User: The target is a DUF7770 domain-containing protein from Claviceps, possibly a single domain of it: MSILVHTIEALSVARSEVMDSNWRPIGFNKEDLKETVTDIHVCAYKSVCNADIGDEQRPAVNHWILFLELASHRSVRVDMSPIGFGDKYMQGQILVSSKENALTNNAIHRLSFPTRGNPEVKDIVGLINNKGLQEYTFTPEMIGCRYWVYKVVLHLEGEGLLGSGSADQTWRAIPYYYMDPSGRVELEVEKGTFGLLYESV

The starting binder is a nanobody: QVQLQESGGGLVQSGGSLRLSCAASRNVISDFIMGWYRQAPGNQRELVASINRDGITSYVDSVKGRFTISRDIAENTVYLQMNSLNPEDTAVYYCKGFSTGEDVSAMYWGKGTQVTVSS

The two are predicted to dock like this:
Amino acid sequence: MSILVHTIEALSVARSEVMDSNWRPIGFNKEDLKETVTDIHVCAYKSVCNADIGDEQRPAVNHWILFLELASHRSVRVDMSPIGFGDKYMQGQILVSSKENALTNNAIHRLSFPTRGNPEVKDIVGLINNKGLQEYTFTPEMIGCRYWVYKVVLHLEGEGLLGSGSADQTWRAIPYYYMDPSGRVELEVEKGTFGLLYESV
Amino acid sequence: QVQLQESGGGLVQSGGSLRLSCAASRNVISDFIMGWYRQAPGNQRELVASINRDGITSYVDSVKGRFTISRDIAENTVYLQMNSLNPEDTAVYYCKGFSTGEDVSAMYWGKGTQVTVSS
């Protein structure tokens, strides 16, 4: 159960649209909550690590991140990160940031899905909260972001905000480690664990 | 690139204490989520303790109240103070750093240090 600050509760804002302690704004412009999201990009970052590819004890893995492309040709970066807080180790937190560019230039692999129904950023935040997606515990290896982004896409599709097949495309893309400068190897999807508020599709 | 080097392991009697250090080759400790992991023979590597960018700590239940993770940003070092050790704490202890920044993710492991607790 998340801890709610009295001031947030006193504002009577719908809890589904409020960024509670599971969210961490980093350079986030709150005016962007009202911006229309035209596309959702599922992006794998290039990985910098000292783990060997195929090392069963220290596997290489890309970090996967969502970008909400805005009608204003900017974006909101949504990054479920294994930051650890409270009494539960490996509890994730969603790092959320406003970006001046519509797309990241740093993705080594990207899927792009146009939205349906002209959702605003706050509607995406609300969906994540209402489905309990913000409460997520990573594996002990600090891995699990691929499953998280897939589940977000799955729920967006289920609510009609993304087109049919978006989740399947995501699922087919995430069981790889994408190598710089090119190529990929199969990498089984490690799954984190959602909390008690999670609603399955 | 960042290199992490653990030290301070060794042999200790049950009930004793050890302090592990993890030195980073660059001044990055404040930007990373740092964790201590351990692996006993025949077991999976498990998280023991973590400290996030804000200095907030987290522990697995089996070590709460006995182990303390801390950091010294000026010295680029993370510590694990281990008290009231028992034989089940015997393992190789690893330091790990993880960052998901604006442009790239980064993940680094140390090479490990052996801790052996005799009964």

Where do they meet?

Advisor: All structures and outcomes here come from computed interfaces, not from measured affinities. Numbering is sequential along each chain and follows no antibody scheme.

The binder's CDR3 runs along the target strand containing Lys46 and Val48, and reaches target His63 and Arg77. CDR1, CDR2 and the framework face the target loop around Ile83 and Gly84, while binder Asp54 forms a salt bridge with target Arg24.

User: What happens with Gly101Arg and Ser105Asp in CDR3? The old residues use their backbones to hydrogen-bond to target Arg77 and Val48, respectively.

Advisor: The pair is predicted to be tolerated, without a gain, so the parent sequence stays. Both bonds disappear and the pose shifts, bringing binder Ile33 and Tyr37 against target Phe85, which may compensate.

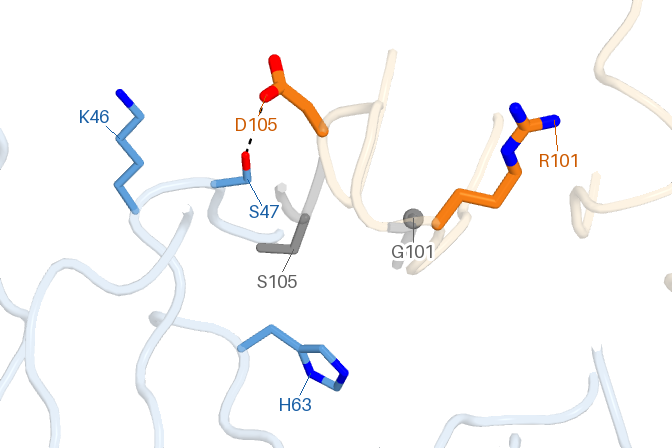
Ser105Asp and Gly101Arg, with old side chains gray, new ones orange, and target Lys46, Ser47 and His63 blue. These views use one predicted model apiece and draw its polar contacts as dashes; the description keeps to bonds found in a majority of the models.

User: What about Arg53Trp and Ser58Asn in CDR2? Arg53 grazes target Leu95, and Ser58 rests on target Tyr89 and bonds to its backbone.

Advisor: This variant is favored by the calculation and becomes the parent sequence. Trp53 packs against target Arg24, Ile83 and Leu95, and Asn58 hydrogen-bonds to the backbone of target Phe85. The pose shifts, with framework contacts leaving target Tyr89, Met90 and Pro140 for Phe85. A broad indole plausibly suits the aliphatic patch and its neighboring arginine, though either replacement could be responsible.

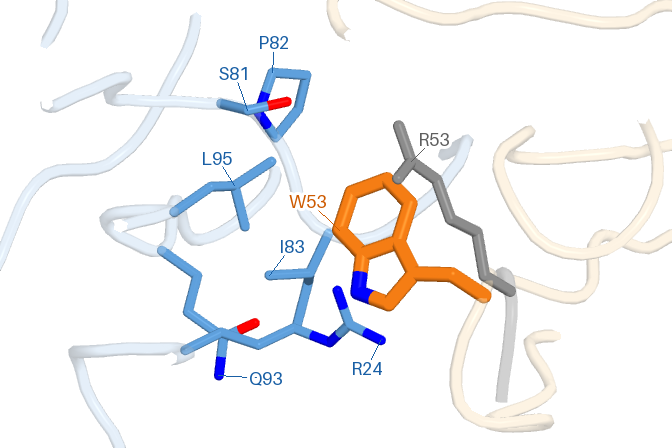
Arg53Trp with target Arg24, Ile83 and Leu95.

User: And Asp54Thr with Asp103Asn? Asp54 pairs with target Arg24, and Asp103 hydrogen-bonds to target Asn106.

Advisor: They are predicted to be very damaging, leaving no reliable pose. Each removes a negative charge from a polar contact, but their effects cannot be separated.

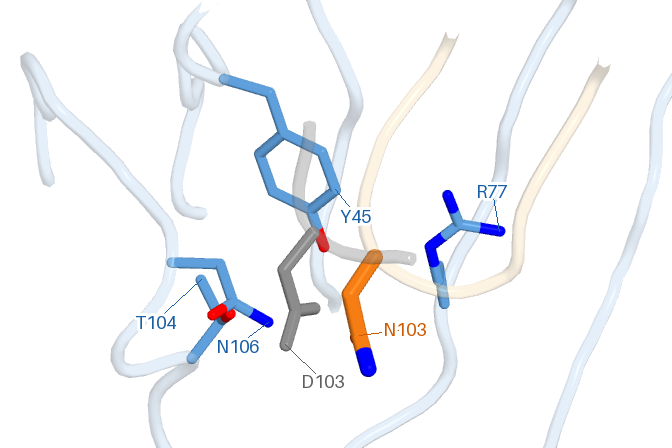
Asp103Asn with target Tyr45, Arg77 and Asn106.

User: How do Gly35Asn and Tyr108Glu fare? Gly35 brushes target Phe85, while Tyr108 lies against target Val48 and Asn50.

Advisor: The calculation strongly disfavors them and cannot place the binder with confidence. Asparagine may crowd a spot that glycine leaves open, and glutamate may be a poor substitute for an aromatic packing surface.

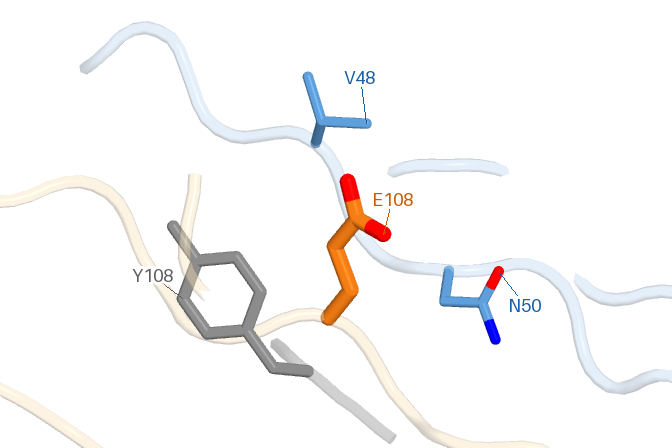
Tyr108Glu with target Val48 and Asn50.

User: What of Ile33Phe and Thr100Leu? Ile33 contacts target Gly84 and Phe85. Thr100 touches target His63 and hydrogen-bonds to target Asp79 and, through its backbone, Arg77.

Advisor: This variant is predicted to be very harmful, and its pose is uncertain. Leucine lacks a hydroxyl to offer target Asp79, and phenylalanine may be too bulky beside the target loop.

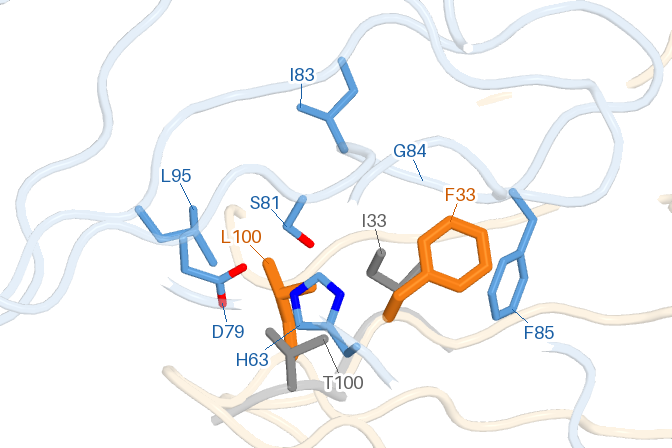
Thr100Leu and Ile33Phe laid onto the parent's pose, with target His63, Asp79 and Phe85.

User: Consider Trp53Ile and Ser105Gln. Trp53 covers target Arg24, Ile83 and Leu95, while Ser105 pairs backbone to backbone with target Lys46 and Val48.

Advisor: The combination is predicted to be harmful. Ile53 keeps only target Arg24, and Gln105 gains a hydrogen bond to target His63 but loses the one to Lys46. Binder Tyr37 and Asn58 also release target Phe85. Isoleucine may be too small to span the indole's patch.

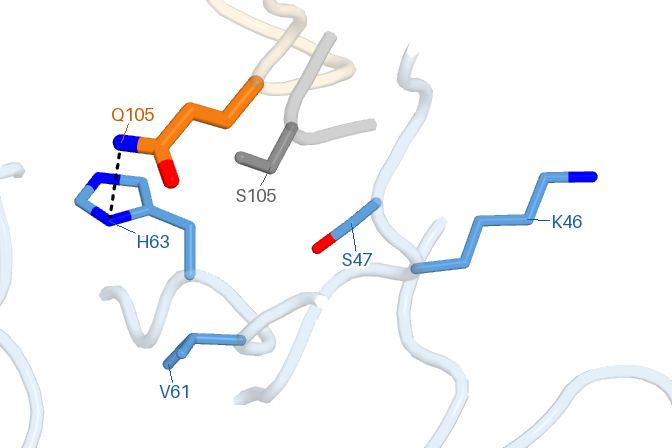
Ser105Gln with target Lys46, Val61 and His63.

User: What do Ser50Glu and Asp54Ser do? Ser50 touches target Phe85 and bonds to its backbone, and Asp54 bridges to target Arg24.

Advisor: They are heavily disfavored by the calculation, with no dependable pose. A longer, charged side chain may not fit against the target loop, and losing the salt bridge could add to the cost.

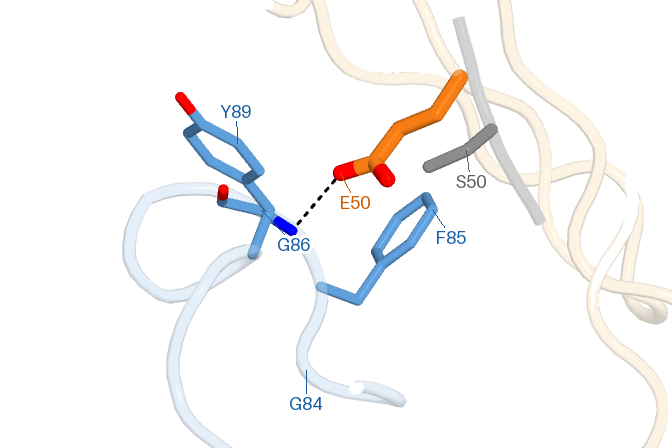
Ser50Glu with target Gly84, Phe85 and Gly86.

User: And Val104Ala with Ser105Met? Val104 packs against target Lys46 and Val48, the same residues that Ser105's backbone pairs with.

Advisor: These replacements are predicted to be advantageous, and both join the parent sequence. Ala104 still touches target Val48, while Met105 preserves the backbone pairing and adds packing on target His63. Flexible methionine probably fills space that serine leaves empty, although alanine may also contribute.

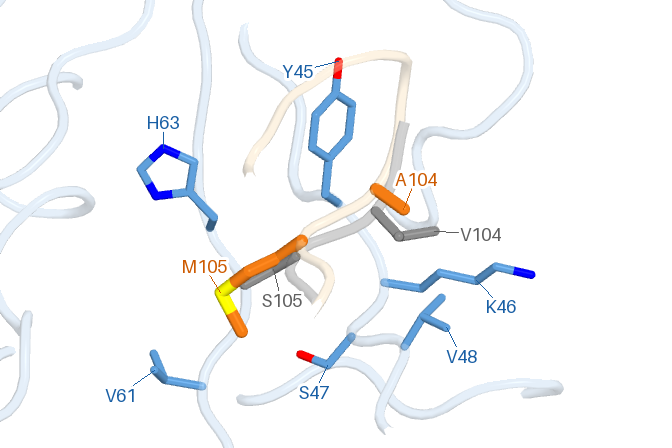
Ser105Met and Val104Ala with target Lys46, Val48 and His63.

User: What about Trp53Phe and Met105Trp? Trp53 now contacts target Arg24 and Leu95, and Met105 contacts target Lys46, Val48 and His63.

Advisor: The calculation disfavors this variant. Phe53 keeps the same partners, but Trp105 loses the backbone bond to target Lys46, and binder Thr100 loses target His63 and Asp79. The rigid ring at 105 may push neighboring CDR3 residues out of position.

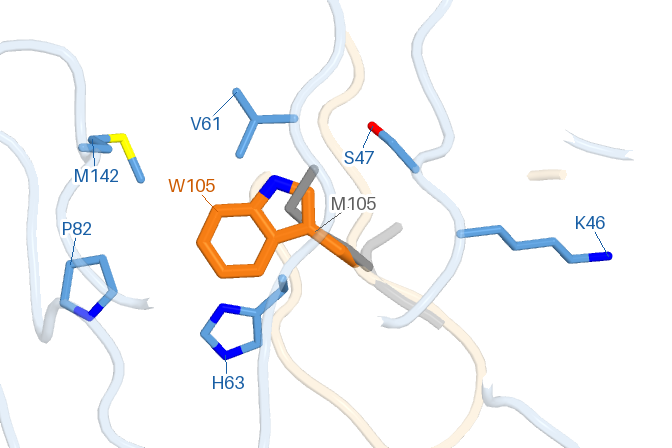
Met105Trp with target Lys46, Val61 and His63.

User: How about Met34Asp and Asp54Trp? Met34 only skims target Phe85, and Asp54 has its salt bridge to target Arg24.

Advisor: The pair is predicted to be severely damaging, and no trustworthy pose emerges. Position 34 usually points into a nanobody's core, where a charge could disturb the fold, while tryptophan cannot form the salt bridge.

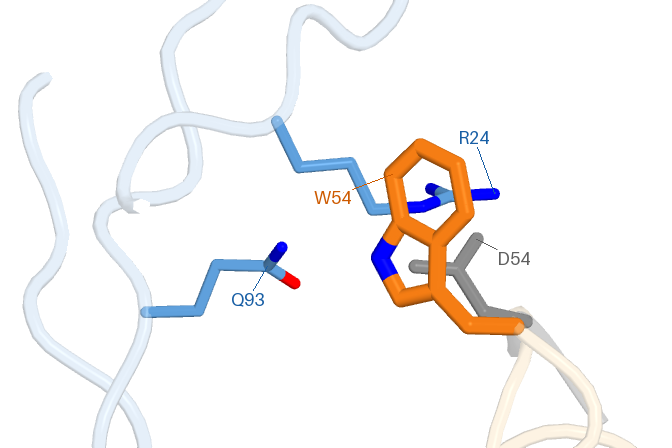
Asp54Trp laid onto the parent's pose, with target Arg24 and Gln93.

User: What follows from Gly101Arg and Tyr108Arg? Gly101 lightly contacts target Tyr45 and Arg77, and Tyr108 rests on target Asn50.

Advisor: They are predicted to be very harmful, leaving the binder's placement unresolved. Arg101 is tolerated alongside Asp105 in the starting sequence, so suspicion falls on losing Tyr108, though the background differs.

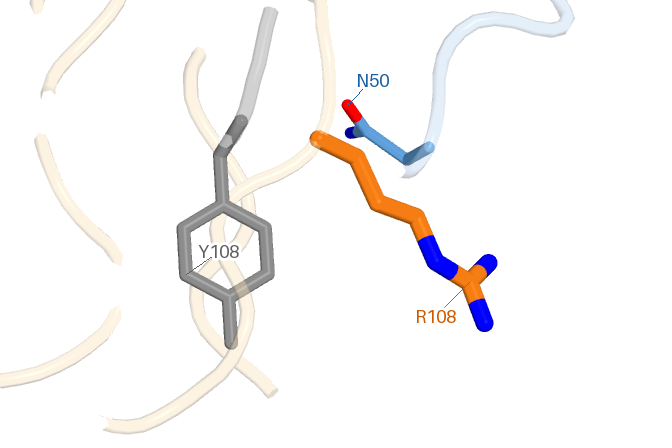
Tyr108Arg laid onto the parent's pose, with target Asn50.

User: And Gly97Pro with Thr100Gly? Gly97 grazes target Phe85, while Thr100 engages target His63, Arg77 and Asp79.

Advisor: This variant is strongly disfavored by the calculation and has no reliable pose. Proline restricts the backbone, while glycine loosens it and removes threonine's hydroxyl, so CDR3 may lose its shape.

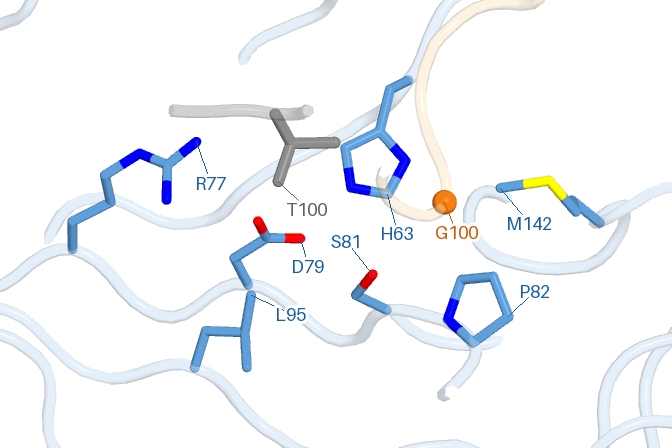
Thr100Gly laid onto the parent's pose, with target His63, Arg77 and Asp79.

User: What about Ile33Phe with Asp54Tyr? Ile33 sits on target Gly84 and Phe85, and Asp54 pairs with target Arg24.

Advisor: These are predicted to be highly damaging, again without a credible pose. Both variants carrying Phe33 fare badly, which suggests limited room there, but each also replaces a residue making a polar contact.

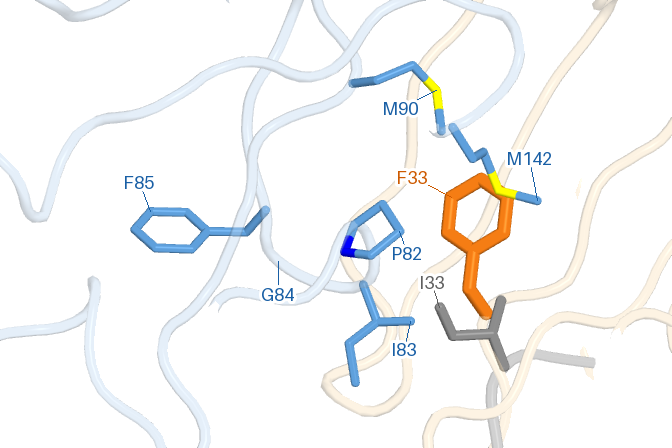
Ile33Phe with target Ile83, Gly84 and Phe85.

User: How do Ser30Ala and Lys96Arg fare? Ser30 has no consistent target contact, and Lys96 lies against target Phe85.

Advisor: They are predicted to be helpful, and the parent sequence takes both. Ala30 still has no steady partner, Arg96 stays on target Phe85, and binder Lys111 gains a salt bridge with target Asp52. Arginine's flat guanidinium may suit the aromatic ring, but the contacts at the replaced positions do not explain the gain.

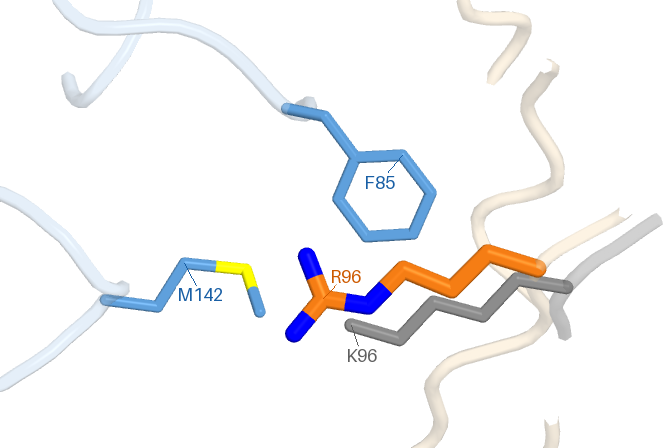
Lys96Arg with target Phe85 and Met142.

User: What of Trp53Arg and Met105Ser, which restore starting residues? Trp53 covers target Arg24, Ile83 and Leu95, and Met105 now packs against target Ser47, Pro59, Val61 and His63.

Advisor: The calculation strongly disfavors the reversal. Arg53 trades its packing for hydrogen bonds to target Ser81 and the Pro82 backbone. Ser105 keeps target His63 and the backbone bond to Val48 but loses the rest. Large nonpolar side chains appear to serve these patches better, though their shares are unknown.

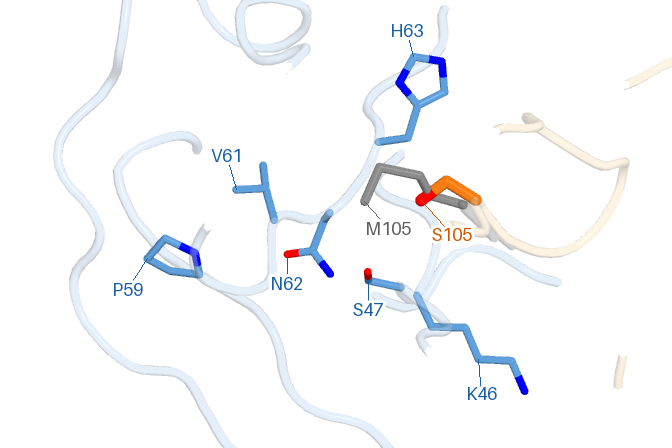
Met105Ser with target Ser47, Pro59, Val61 and His63.

User: And Asp54Gly with Gly101Leu? Asp54 packs and pairs with target Arg24, while Gly101 scarcely reaches target Arg77.

Advisor: This variant is predicted to be harmless but no better, so the parent sequence stands. The salt bridge to target Arg24 goes, as does the one to target Asp52, while Leu101 gains packing on target Ile26 and Leu95. That hydrophobic contact may offset the losses. Binder Asp54 is therefore dispensable in at least this setting.

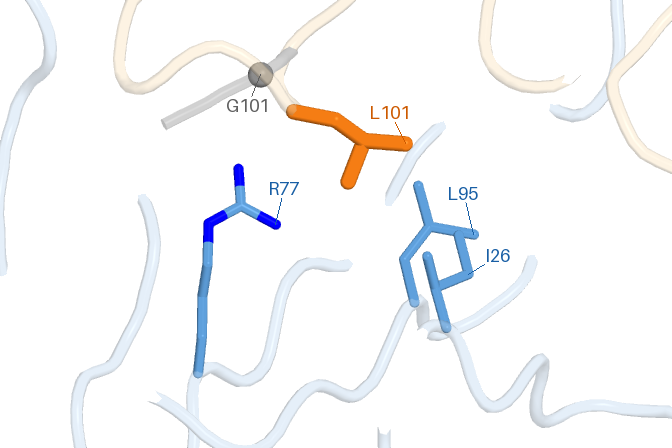
Gly101Leu with target Ile26, Arg77 and Leu95.

User: Consider Arg96Met and Gly101Tyr. Arg96 rests on target Phe85, and Gly101 brushes target Arg77.

Advisor: Together they are predicted to be damaging. Met96 keeps target Phe85 and Tyr101 reaches target Ile26, but binder Tyr37 loses target Phe85 and binder Trp109 loses target Gln57. Weakened framework packing may outweigh the added contact.

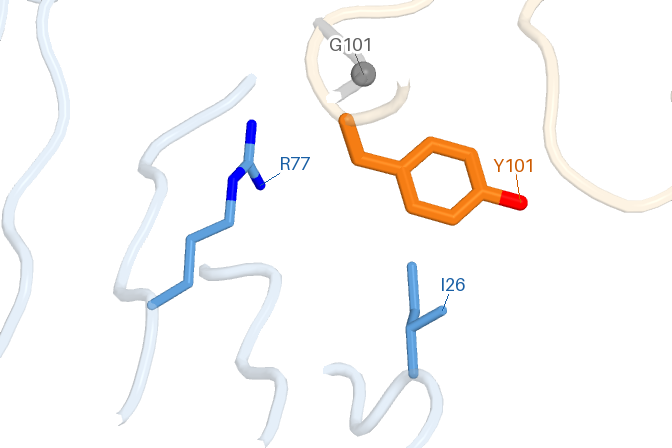
Gly101Tyr with target Ile26 and Arg77.

User: What about Thr100Tyr and Glu102Asp? Thr100 engages target His63, Arg77 and Asp79, while Glu102 has no steady partner.

Advisor: This variant is disfavored by the calculation. Tyr100 packs against target His63, Ser81 and Pro82 and bonds to the Met142 backbone. Asp102 makes backbone hydrogen bonds to target Tyr45 and Asn106 and a salt bridge with target Lys99. However, the bonds to target Arg77 and Asp79 vanish, and binder Trp53 loses target Leu95. Threonine's compact polar fit seems worth more than the new contacts.

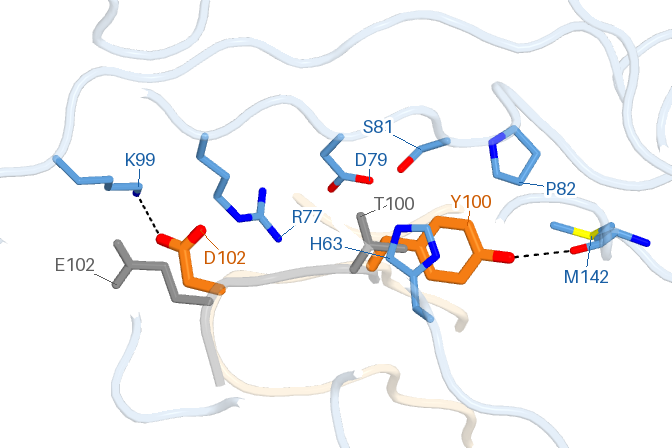
Thr100Tyr and Glu102Asp with target His63, Asp79, Lys99 and Met142.

User: Which design comes out best, and what does this target want?

Advisor: The best carries Ser30Ala, Arg53Trp, Ser58Asn, Lys96Arg, Val104Ala and Ser105Met: QVQLQESGGGLVQSGGSLRLSCAASRNVIADFIMGWYRQAPGNQRELVASINWDGITNYVDSVKGRFTISRDIAENTVYLQMNSLNPEDTAVYYCRGFSTGEDAMAMYWGKGTQVTVSS

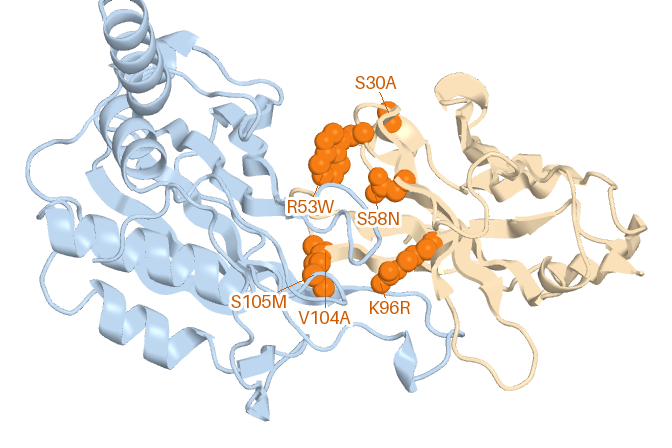
The final complex, with the target pale blue, the binder pale orange and side chains that differ from the start as orange spheres.

The calculation favors it greatly over the start, although its predicted interface is only moderately confident. Because the replacements come in pairs, preferences at single positions remain inferences.

The predictions favor surrounding target Phe85 with binder Ile33, Tyr37, Leu47, Arg96 and Phe98, while the small polar Ser50 and Asn58 bond to its backbone. They favor a broad aromatic at binder position 53, over target Arg24, Ile83 and Leu95. In CDR3, they favor backbone pairing with target Lys46 and Val48, a flexible nonpolar side chain at 105, threonine at 100 for target Asp79, and tyrosine at 108 against target Asn50. Alanine suffices at 104. Aspartate at binder position 54 complements target Arg24, although glycine is tolerated there alongside Leu101.

The predictions argue against extra bulk at binder positions 33, 35 and 50, charge at 34 or 108, a smaller side chain at 53, proline at 97, tryptophan at 105, and trading Thr100's hydrogen bonds for more surface contact.